# Designing a minibinder against a YokE-like PH domain

The binder covers a surface with three parts: a helix rich in hydrophobic side chains, a glycine- and serine-rich loop with exposed backbone, and neighbouring strands. A second helix borders the site. The target is a YokE-like PH domain-containing protein from Brumimicrobium, possibly just one domain of it.

Target sequence: MLYLTSFKDKEVDKEINQAVGKPFNIKDIIFKKVGVIGSSRMEVIEYSKLFVSAMNKSKQAVQANIGLRPNGIVVVLNIRLSDYTWVIPYHYLSIFKTDLLVIHSQGEFLKLKINEDQNKKFIDKILKLKNEQVGGDYYG

Starting 91-residue minibinder: MKKEIKEMIEFLKENKEEVKKYANESMNFPILERIAEFLIDELKKIKSKKELIKLLEDMKWFYEEYAENGDTRYYSEKMVEETEKQLKKLQ

The predicted pose of the binder on its target:
Amino acid sequence: MLYLTSFKDKEVDKEINQAVGKPFNIKDIIFKKVGVIGSSRMEVIEYSKLFVSAMNKSKQAVQANIGLRPNGIVVVLNIRLSDYTWVIPYHYLSIFKTDLLVIHSQGEFLKLKINEDQNKKFIDKILKLKNEQVGGDYYG
Amino acid sequence: MKKEIKEMIEFLKENKEEVKKYANESMNFPILERIAEFLIDELKKIKSKKELIKLLEDMKWFYEEYAENGDTRYYSEKMVEETEKQLKKLQ
């Protein structure tokens, strides 16, 4: 599900939280050892039909960030002056790495330019958490 | 212990202002800003040397995790070093 998230919207926040859980509490990040919950920006290289309308609004390269939630991830796209959020529960999530970082969910995808130094550990963490929650061995 | 708390709060305030500048580069920098705010408040509540040591150990673990992440490495390594310095003074 892709949401416009440039503006705070209680109903959108409620739907996102229902799908993937609430944002992590700051004290849990430290005291419950949640740790790193986000990525640096990555350029969007390829995208599926879901993103076409939003991407057509930009003449320049679009950046994406990945955020961790208790039950999945959020992928935030910065398109001109707008933010869009792609919400993916772990049971619909597939991530794998070729020369790009590929995120698949329910027939939709993004292919992102990965910086090996900046995001590798975080992506490995997402895959570990997905495996623990849904019992899958799927890495690509 | 009062001196160590004041020094740690000062470093956290400096770290908070530095990471605030990068809020648009990574989702991690707003988190680091809020963490610094939270830790400053926790340090103000410390009543014993034992509580201070425990908090500093939790801080060390946290900043070590963020230091392994390339985007936040520089600022997190500085906090690891300062946290270790203060722990050494107390032990």

All structures and binding effects described here are computed, not measured. Each variant is compared with the working design, the best so far. Residues belong to the binder unless identified as the target's.

## Variant 1

In helix 2, arginine 34 changes to glutamate and leucine 39 to glutamine; in helix 3, aspartate 58 changes to phenylalanine. The originals touch target Ile26, Ile30 and Phe31, respectively.

Together they are predicted to diminish binding sharply. Glu34 keeps its contact, but Gln39 has no steady partner and Phe58 shifts to target Lys33. Leu55 and Phe62 also lose contacts, suggesting disrupted hydrophobic packing.

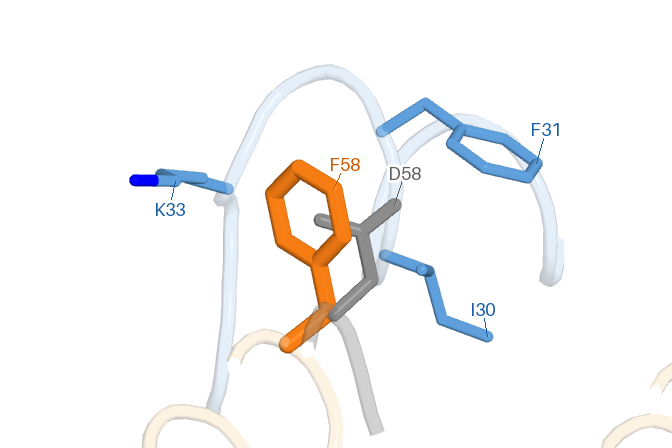
Aspartate 58 to phenylalanine, with the old side chain gray, the new one orange, and target Ile30, Phe31 and Lys33 blue. In every panel, a dashed line is a polar contact in that particular model; the discussion ignores those that don't recur across predictions.

## Variant 2

The changes are isoleucine 35 to alanine, tyrosine 66 to proline and aspartate 71 to glutamate. Ile35 (helix 2) packs against target Ile26, Ile29 and Ile30, Tyr66 (helix 3) hydrogen-bonds to target Gly35, and loop residue Asp71 touches target Ser40.

This set is predicted to diminish binding. Ala35 reaches only target Ile26, Pro66 loses the hydrogen bond, and Glu71 disengages. Shorter side chains at 35 and 66 probably leave gaps.

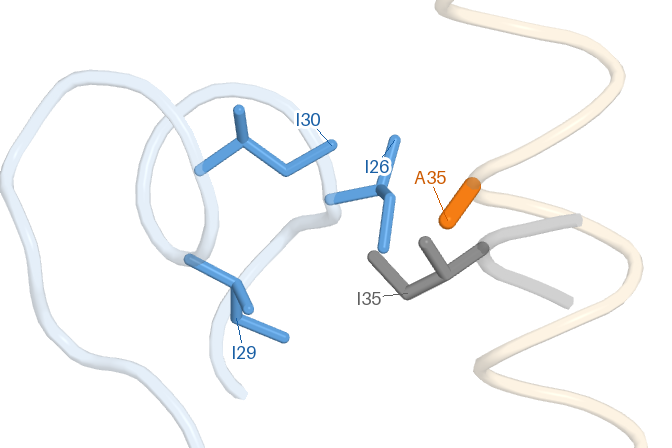
Isoleucine 35 to alanine, beside target Ile26, Ile29 and Ile30.

## Variant 3

Asparagine 28 changes to tyrosine, arginine 34 to tryptophan and aspartate 58 to tyrosine. Asn28, in helix 2, hydrogen-bonds to target Gly38; the others touch the target's hydrophobic helix.

Binding is predicted to diminish greatly. All three rings add contacts, yet Met27 loses target Gly67 and Tyr66 loses target Gly35. The added bulk may displace these neighbours.

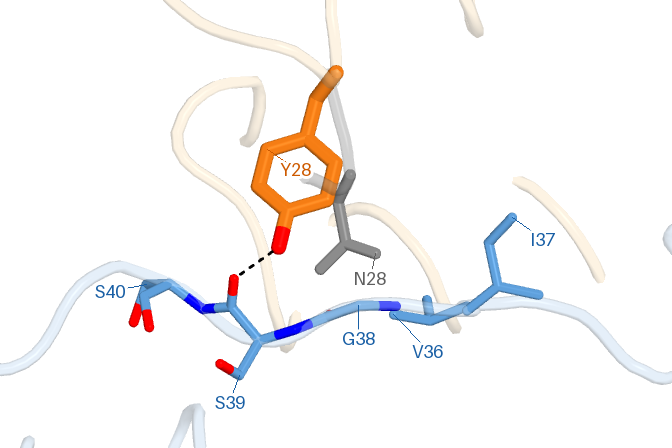
Asparagine 28 to tyrosine, along target Val36 through Ser40.

## Variant 4

Asparagine 28 to tyrosine now accompanies arginine 34 to methionine and aspartate 71 to threonine. The originals contact target Gly38, Ile26 and Ser40, respectively.

The prediction is diminished binding. Tyr28 hydrogen-bonds to target Gly38 and Ser40, and Thr71 to target Gln118, while Met34 only grazes its partner. Met27, Ile31 and Tyr66 lose contacts, so a ring at 28 may fit poorly.

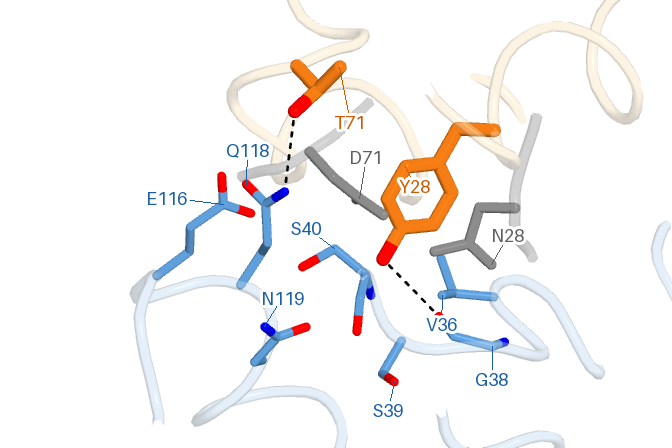
Asparagine 28 to tyrosine and aspartate 71 to threonine, near target Gly38, Ser40 and Gln118.

## Variant 5

Methionine 27 changes to tyrosine, asparagine 28 to histidine and tryptophan 61 to tyrosine. Met27 (helix 2) rests on target strand residues Asn65 and Gly67, Asn28 on target Gly38, and Trp61 (helix 3) on target Lys33 and Gly35.

These changes are predicted to diminish binding severely. Tyr27 leaves the strand for target Gly38, His28 hydrogen-bonds to target Ser39, and both Tyr61 and Tyr66 miss target Gly35. The loop apparently sits differently, though no single change can be blamed.

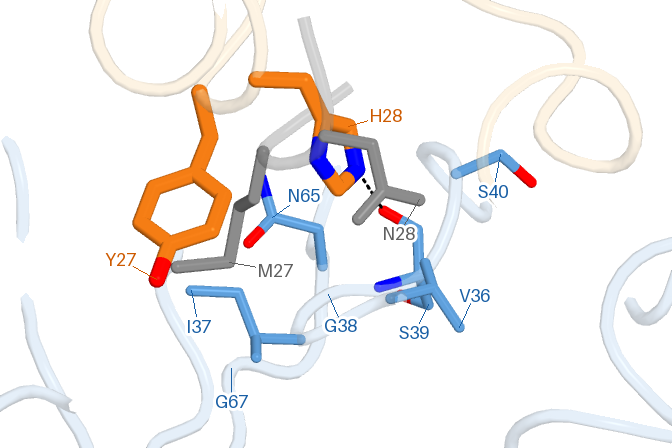
Methionine 27 to tyrosine and asparagine 28 to histidine, near target Gly38, Ser39 and Asn65.

## Variant 6

Here the changes are methionine 27 to glutamate, isoleucine 31 to valine and glutamate 65 to tryptophan. Met27 covers the target strand, Ile31 (helix 2) meets target Ile37, and Glu65 (helix 3) brushes target Val36 and Lys121.

Predicted binding diminishes steeply. Trp65 gains packing, but Glu27 and Val31 make only glancing contacts. A charge probably suits the strand surface poorly.

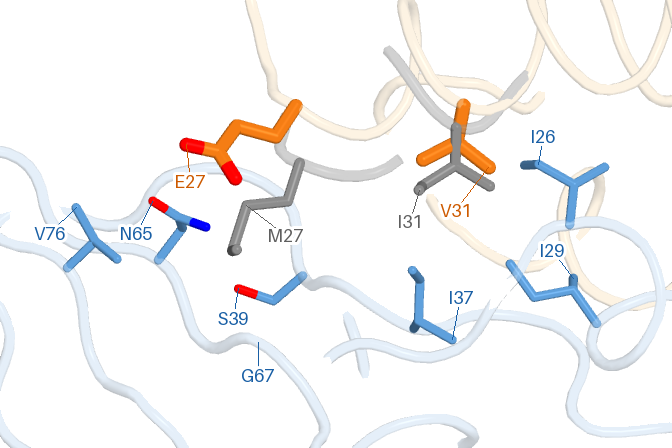
Methionine 27 to glutamate and isoleucine 31 to valine, near target Ile37, Asn65 and Gly67.

## Variant 7

Leucine 55 changes to glutamine, aspartate 58 to asparagine and arginine 73 to glutamate. The first two pack against target Phe31 from helix 3; Arg73, in helix 4, has no steady partner.

Binding is predicted to stay about level, and the changes are not kept. Gln55 and Asn58 only skim target Phe31, and Glu73 remains unengaged. A new backbone hydrogen bond from Asn69 to target Asn119 may offset the lighter packing.

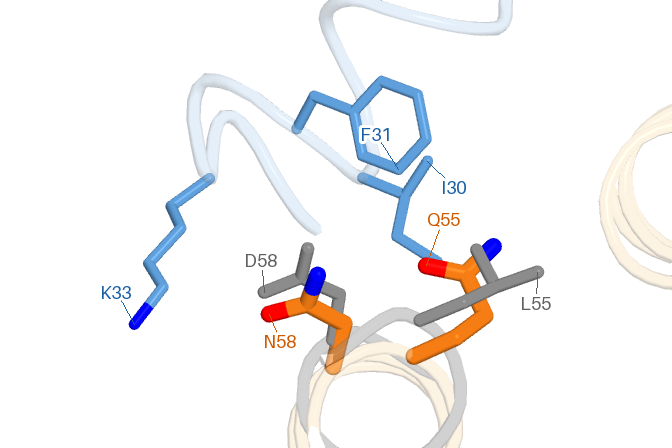
Aspartate 58 to asparagine and leucine 55 to glutamine, beside target Ile30, Phe31 and Lys33.

## Variant 8

Methionine 27 to phenylalanine joins arginine 34 to glutamate and glutamate 65 to aspartate. Met27 contacts target Asn65 and Gly67, Arg34 contacts target Ile26, and Glu65 barely reaches the target.

The combination is predicted to boost binding and becomes the working design. Phe27 spreads across target Ile37, Gly38 and Asn65 through Gly67, plausibly because a flat ring lies well over glycines. Asp65 hydrogen-bonds to target Val36 and forms a salt bridge with target Lys121, while Glu34 keeps the old contact. Their separate contributions are unknown.

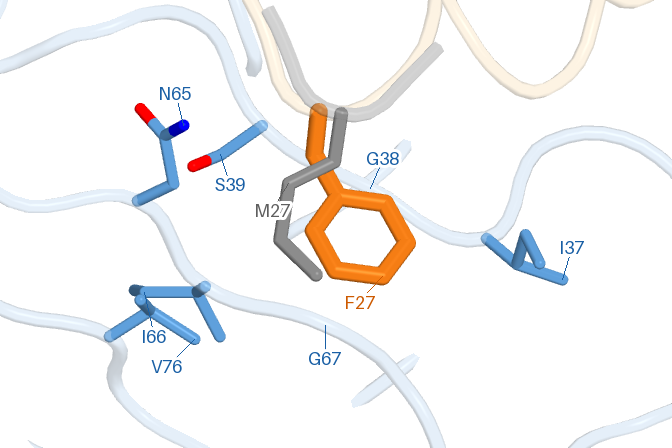
Methionine 27 to phenylalanine, against target Ile37, Gly38, Ile66 and Gly67.

## Variant 9

Asparagine 24 changes to glutamate, tyrosine 66 to histidine and aspartate 71 to histidine. Loop residue Asn24 hydrogen-bonds through its backbone to target Arg41, Tyr66 bonds to target Gly35, and Asp71 now only brushes the target.

The variant is predicted to diminish binding. His71 packs against target Ser39 and Ser40 and bonds to target Gln118, but both older hydrogen bonds disappear. Histidine may be too short to replace Tyr66.

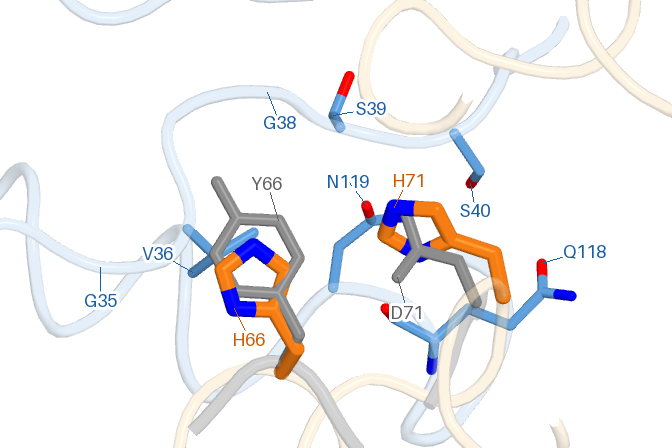
Aspartate 71 and tyrosine 66 to histidine, near target Gly35, Ser40 and Gln118.

## Variant 10

The changes are phenylalanine 27 to glutamate, aspartate 65 to phenylalanine and aspartate 71 to tyrosine. Phe27 bridges the target's loop and strand, Asp65 engages target Val36 and Lys121, and Asp71 touches lightly.

Binding is predicted to diminish drastically. No reliable binding arrangement emerges, so new contacts cannot be assigned. Losing both the ring and the aspartate's polar bonds is a plausible cause.

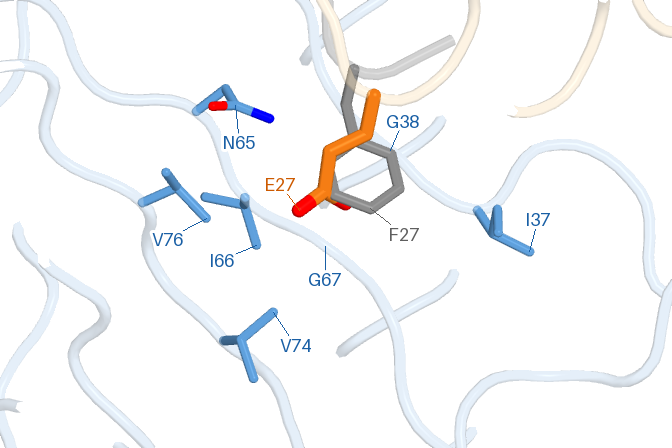
Phenylalanine 27 to glutamate, with target Ile37, Ile66 and Val76.

## Variant 11

Phenylalanine 27 to glutamate recurs, with glutamate 34 to aspartate and leucine 55 to phenylalanine. The originals touch the target's loop and strand, its Ile26 and its Phe31, respectively.

Much diminished binding is predicted. Glu27 offers only a hydrogen bond to target Asn65, Asp34 barely reaches its partner, and Phe55 retains its contact. One polar bond seems a poor substitute for broad packing.

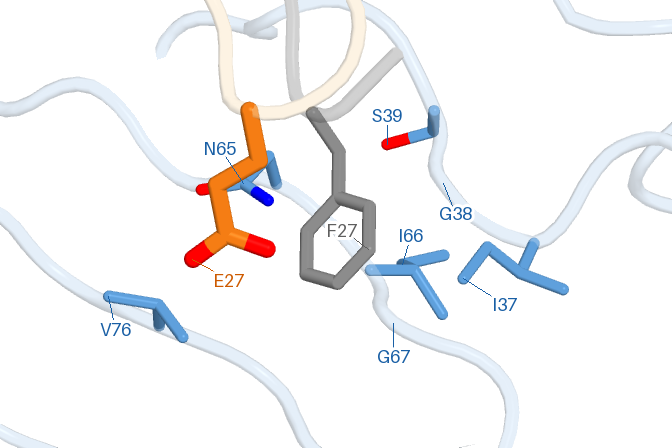
Phenylalanine 27 to glutamate, near target Ile37, Asn65 and Gly67.

## Variant 12

Asparagine 28 changes to serine, tyrosine 66 to leucine and glutamate 68 to glutamine. Asn28 and Tyr66 hydrogen-bond to the target loop's backbone, and Glu68 (helix 3) forms a salt bridge with target Lys121.

These are predicted to diminish binding. Ser28 and Leu66 lose their hydrogen bonds, while Gln68 keeps an uncharged one. Serine is probably too short, and leucine has no polar tip.

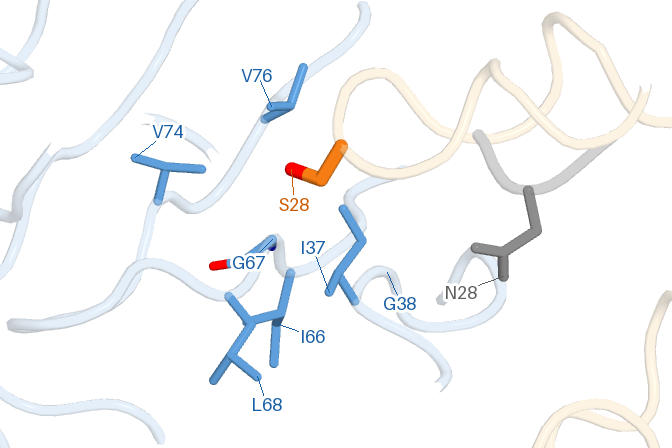
Asparagine 28 to serine, near target Ile37 and Gly38, with the old binder superimposed on the new pose.

## Variant 13

Phenylalanines 27 and 38 both change to tyrosine, and aspartate 65 to histidine. Phe27 spans the target's loop and strand, Phe38 (helix 2) lies along its hydrophobic helix, and Asp65 engages its Val36 and Lys121.

Predicted binding is essentially unchanged, so the working design stays. Both tyrosines preserve their predecessors' contacts, suggesting room for a hydroxyl. His65 loses the aspartate's bonds, perhaps balanced by new salt bridges elsewhere.

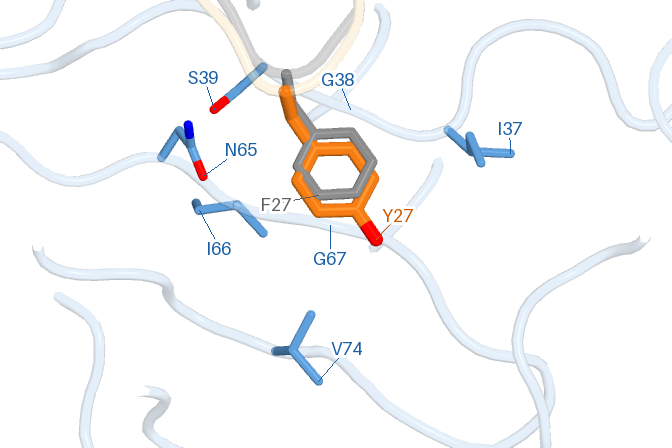
Phenylalanine 27 to tyrosine, against target Ile37, Gly38 and Gly67.

## Variant 14

Isoleucine 31 changes to valine, aspartate 58 to alanine and glutamate 64 to lysine. Ile31 touches target Ile37, Asp58 touches target Phe31, and Glu64 (helix 3) has no steady partner.

This trio is predicted to boost binding and is carried forward. Val31 adds target Ile29, Ala58 adds target Ile30, and Lys64 stays unengaged. Phe27 trades target Gly38 for target Val74 and Val76, and Asn28 gains a bond to target Ile37. Smaller side chains may allow closer seating, although Val31 also appeared in the poorly faring variant 6.

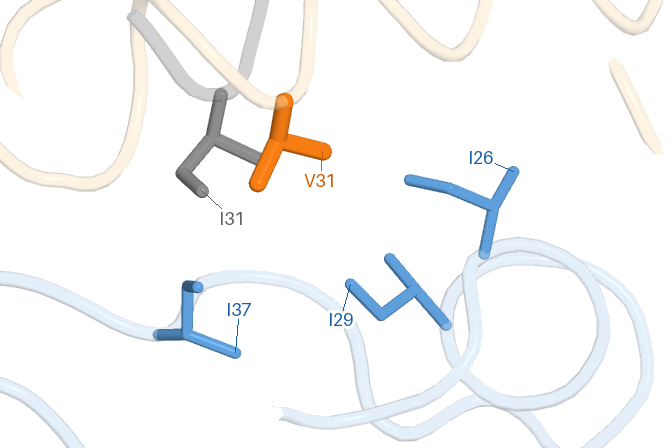
Isoleucine 31 to valine, beside target Ile26, Ile29 and Ile37.

## Variant 15

The changes are asparagine 24 to alanine, glutamate 68 to leucine and loop residue glycine 70 to proline. Asn24 bonds to target Arg41, Glu68 now grazes target Lys121, and Gly70 skims target Val36 and Gln118.

They are predicted to diminish binding substantially. Leu68 and Pro70 gain packing, but Ala24 disengages and Phe27 and Asn28 lose target Ile37. Rigid proline may reshape the binder's loop and shift the interface.

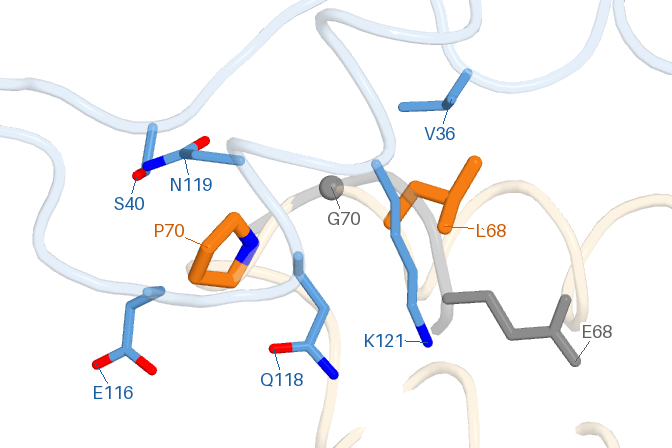
Glycine 70 to proline and glutamate 68 to leucine, near target Ser40, Gln118 and Lys121, with the old binder superimposed on the new pose.

## Variant 16

Phenylalanine 27 changes to threonine, lysine 50 to glutamate and alanine 58 to histidine. Phe27 sits among target Ile37, Ile66, Gly67, Val74 and Val76, Ala58 meets target Ile30 and Phe31, and Lys50 (helix 3) lacks steady contact.

Binding is predicted to diminish. His58 keeps both partners and Glu50 has none, but Thr27 only brushes the target loop, probably leaving the hydrophobic pocket unfilled.

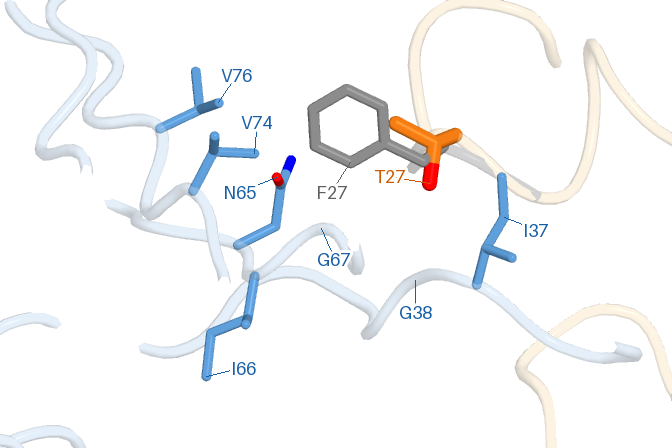
Phenylalanine 27 to threonine, facing target Ile37, Ile66, Val74 and Val76.

## Variant 17

Phenylalanine 27 to methionine accompanies leucine 55 to valine and phenylalanine 62 to histidine. Phe27 occupies the pocket, Leu55 touches target Phe31, and Phe62 (helix 3) contacts target Ile29 and Ile30.

The predicted effect is greatly diminished binding. Met27 misses both target valines, Val55 loses contact, and His62 keeps only target Ile30. Thinner packing at three sites probably adds up.

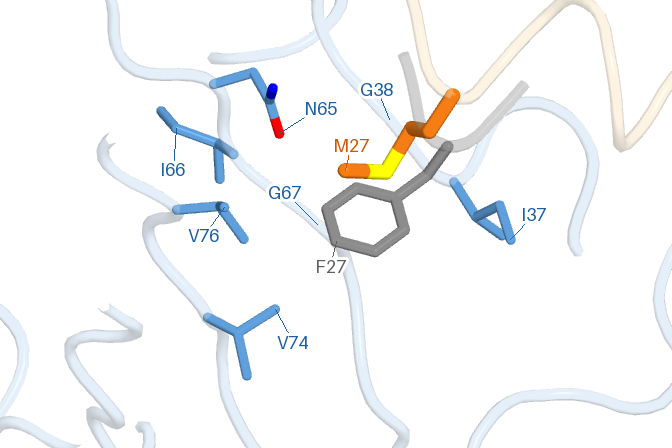
Phenylalanine 27 to methionine, near target Gly38, Ile66 and Gly67.

## What this target wants from a binder

The best design is variant 14, which includes the changes of variant 8. It is predicted to boost binding greatly over the start, with a confidently modelled interface.

Final sequence: MKKEIKEMIEFLKENKEEVKKYANESFNFPVLEEIAEFLIDELKKIKSKKELIKLLEAMKWFYKDYAENGDTRYYSEKMVEETEKQLKKLQ

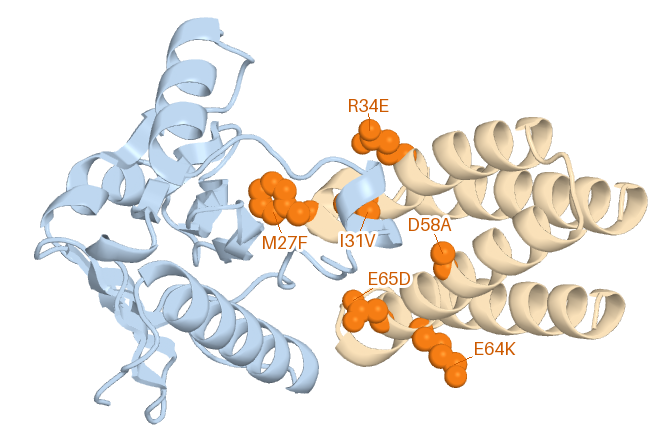
The final complex, with the target pale blue, the binder pale orange, and side chains that differ from the start as orange spheres.

Because changes came in groups, individual preferences are inferences. The predictions favor an aromatic ring at binder position 27, preferably phenylalanine, against the target's loop and strands. They favor hydrophobic coverage of target Ile26, Ile29, Ile30 and Phe31 by Ile35, Phe38, Leu55 and Phe62, with compact Val31 and Ala58 alongside.

Along the target's loop, they favor backbone hydrogen bonds from Asn28, Asp65 and Tyr66, with Trp61 packed nearby and Asn24 held beside target Arg41. They disfavor glutamate or threonine at 27, rings at 28 or 58, and replacing Tyr66. Extra contacts at one position count for little when the surrounding interface loses its fit.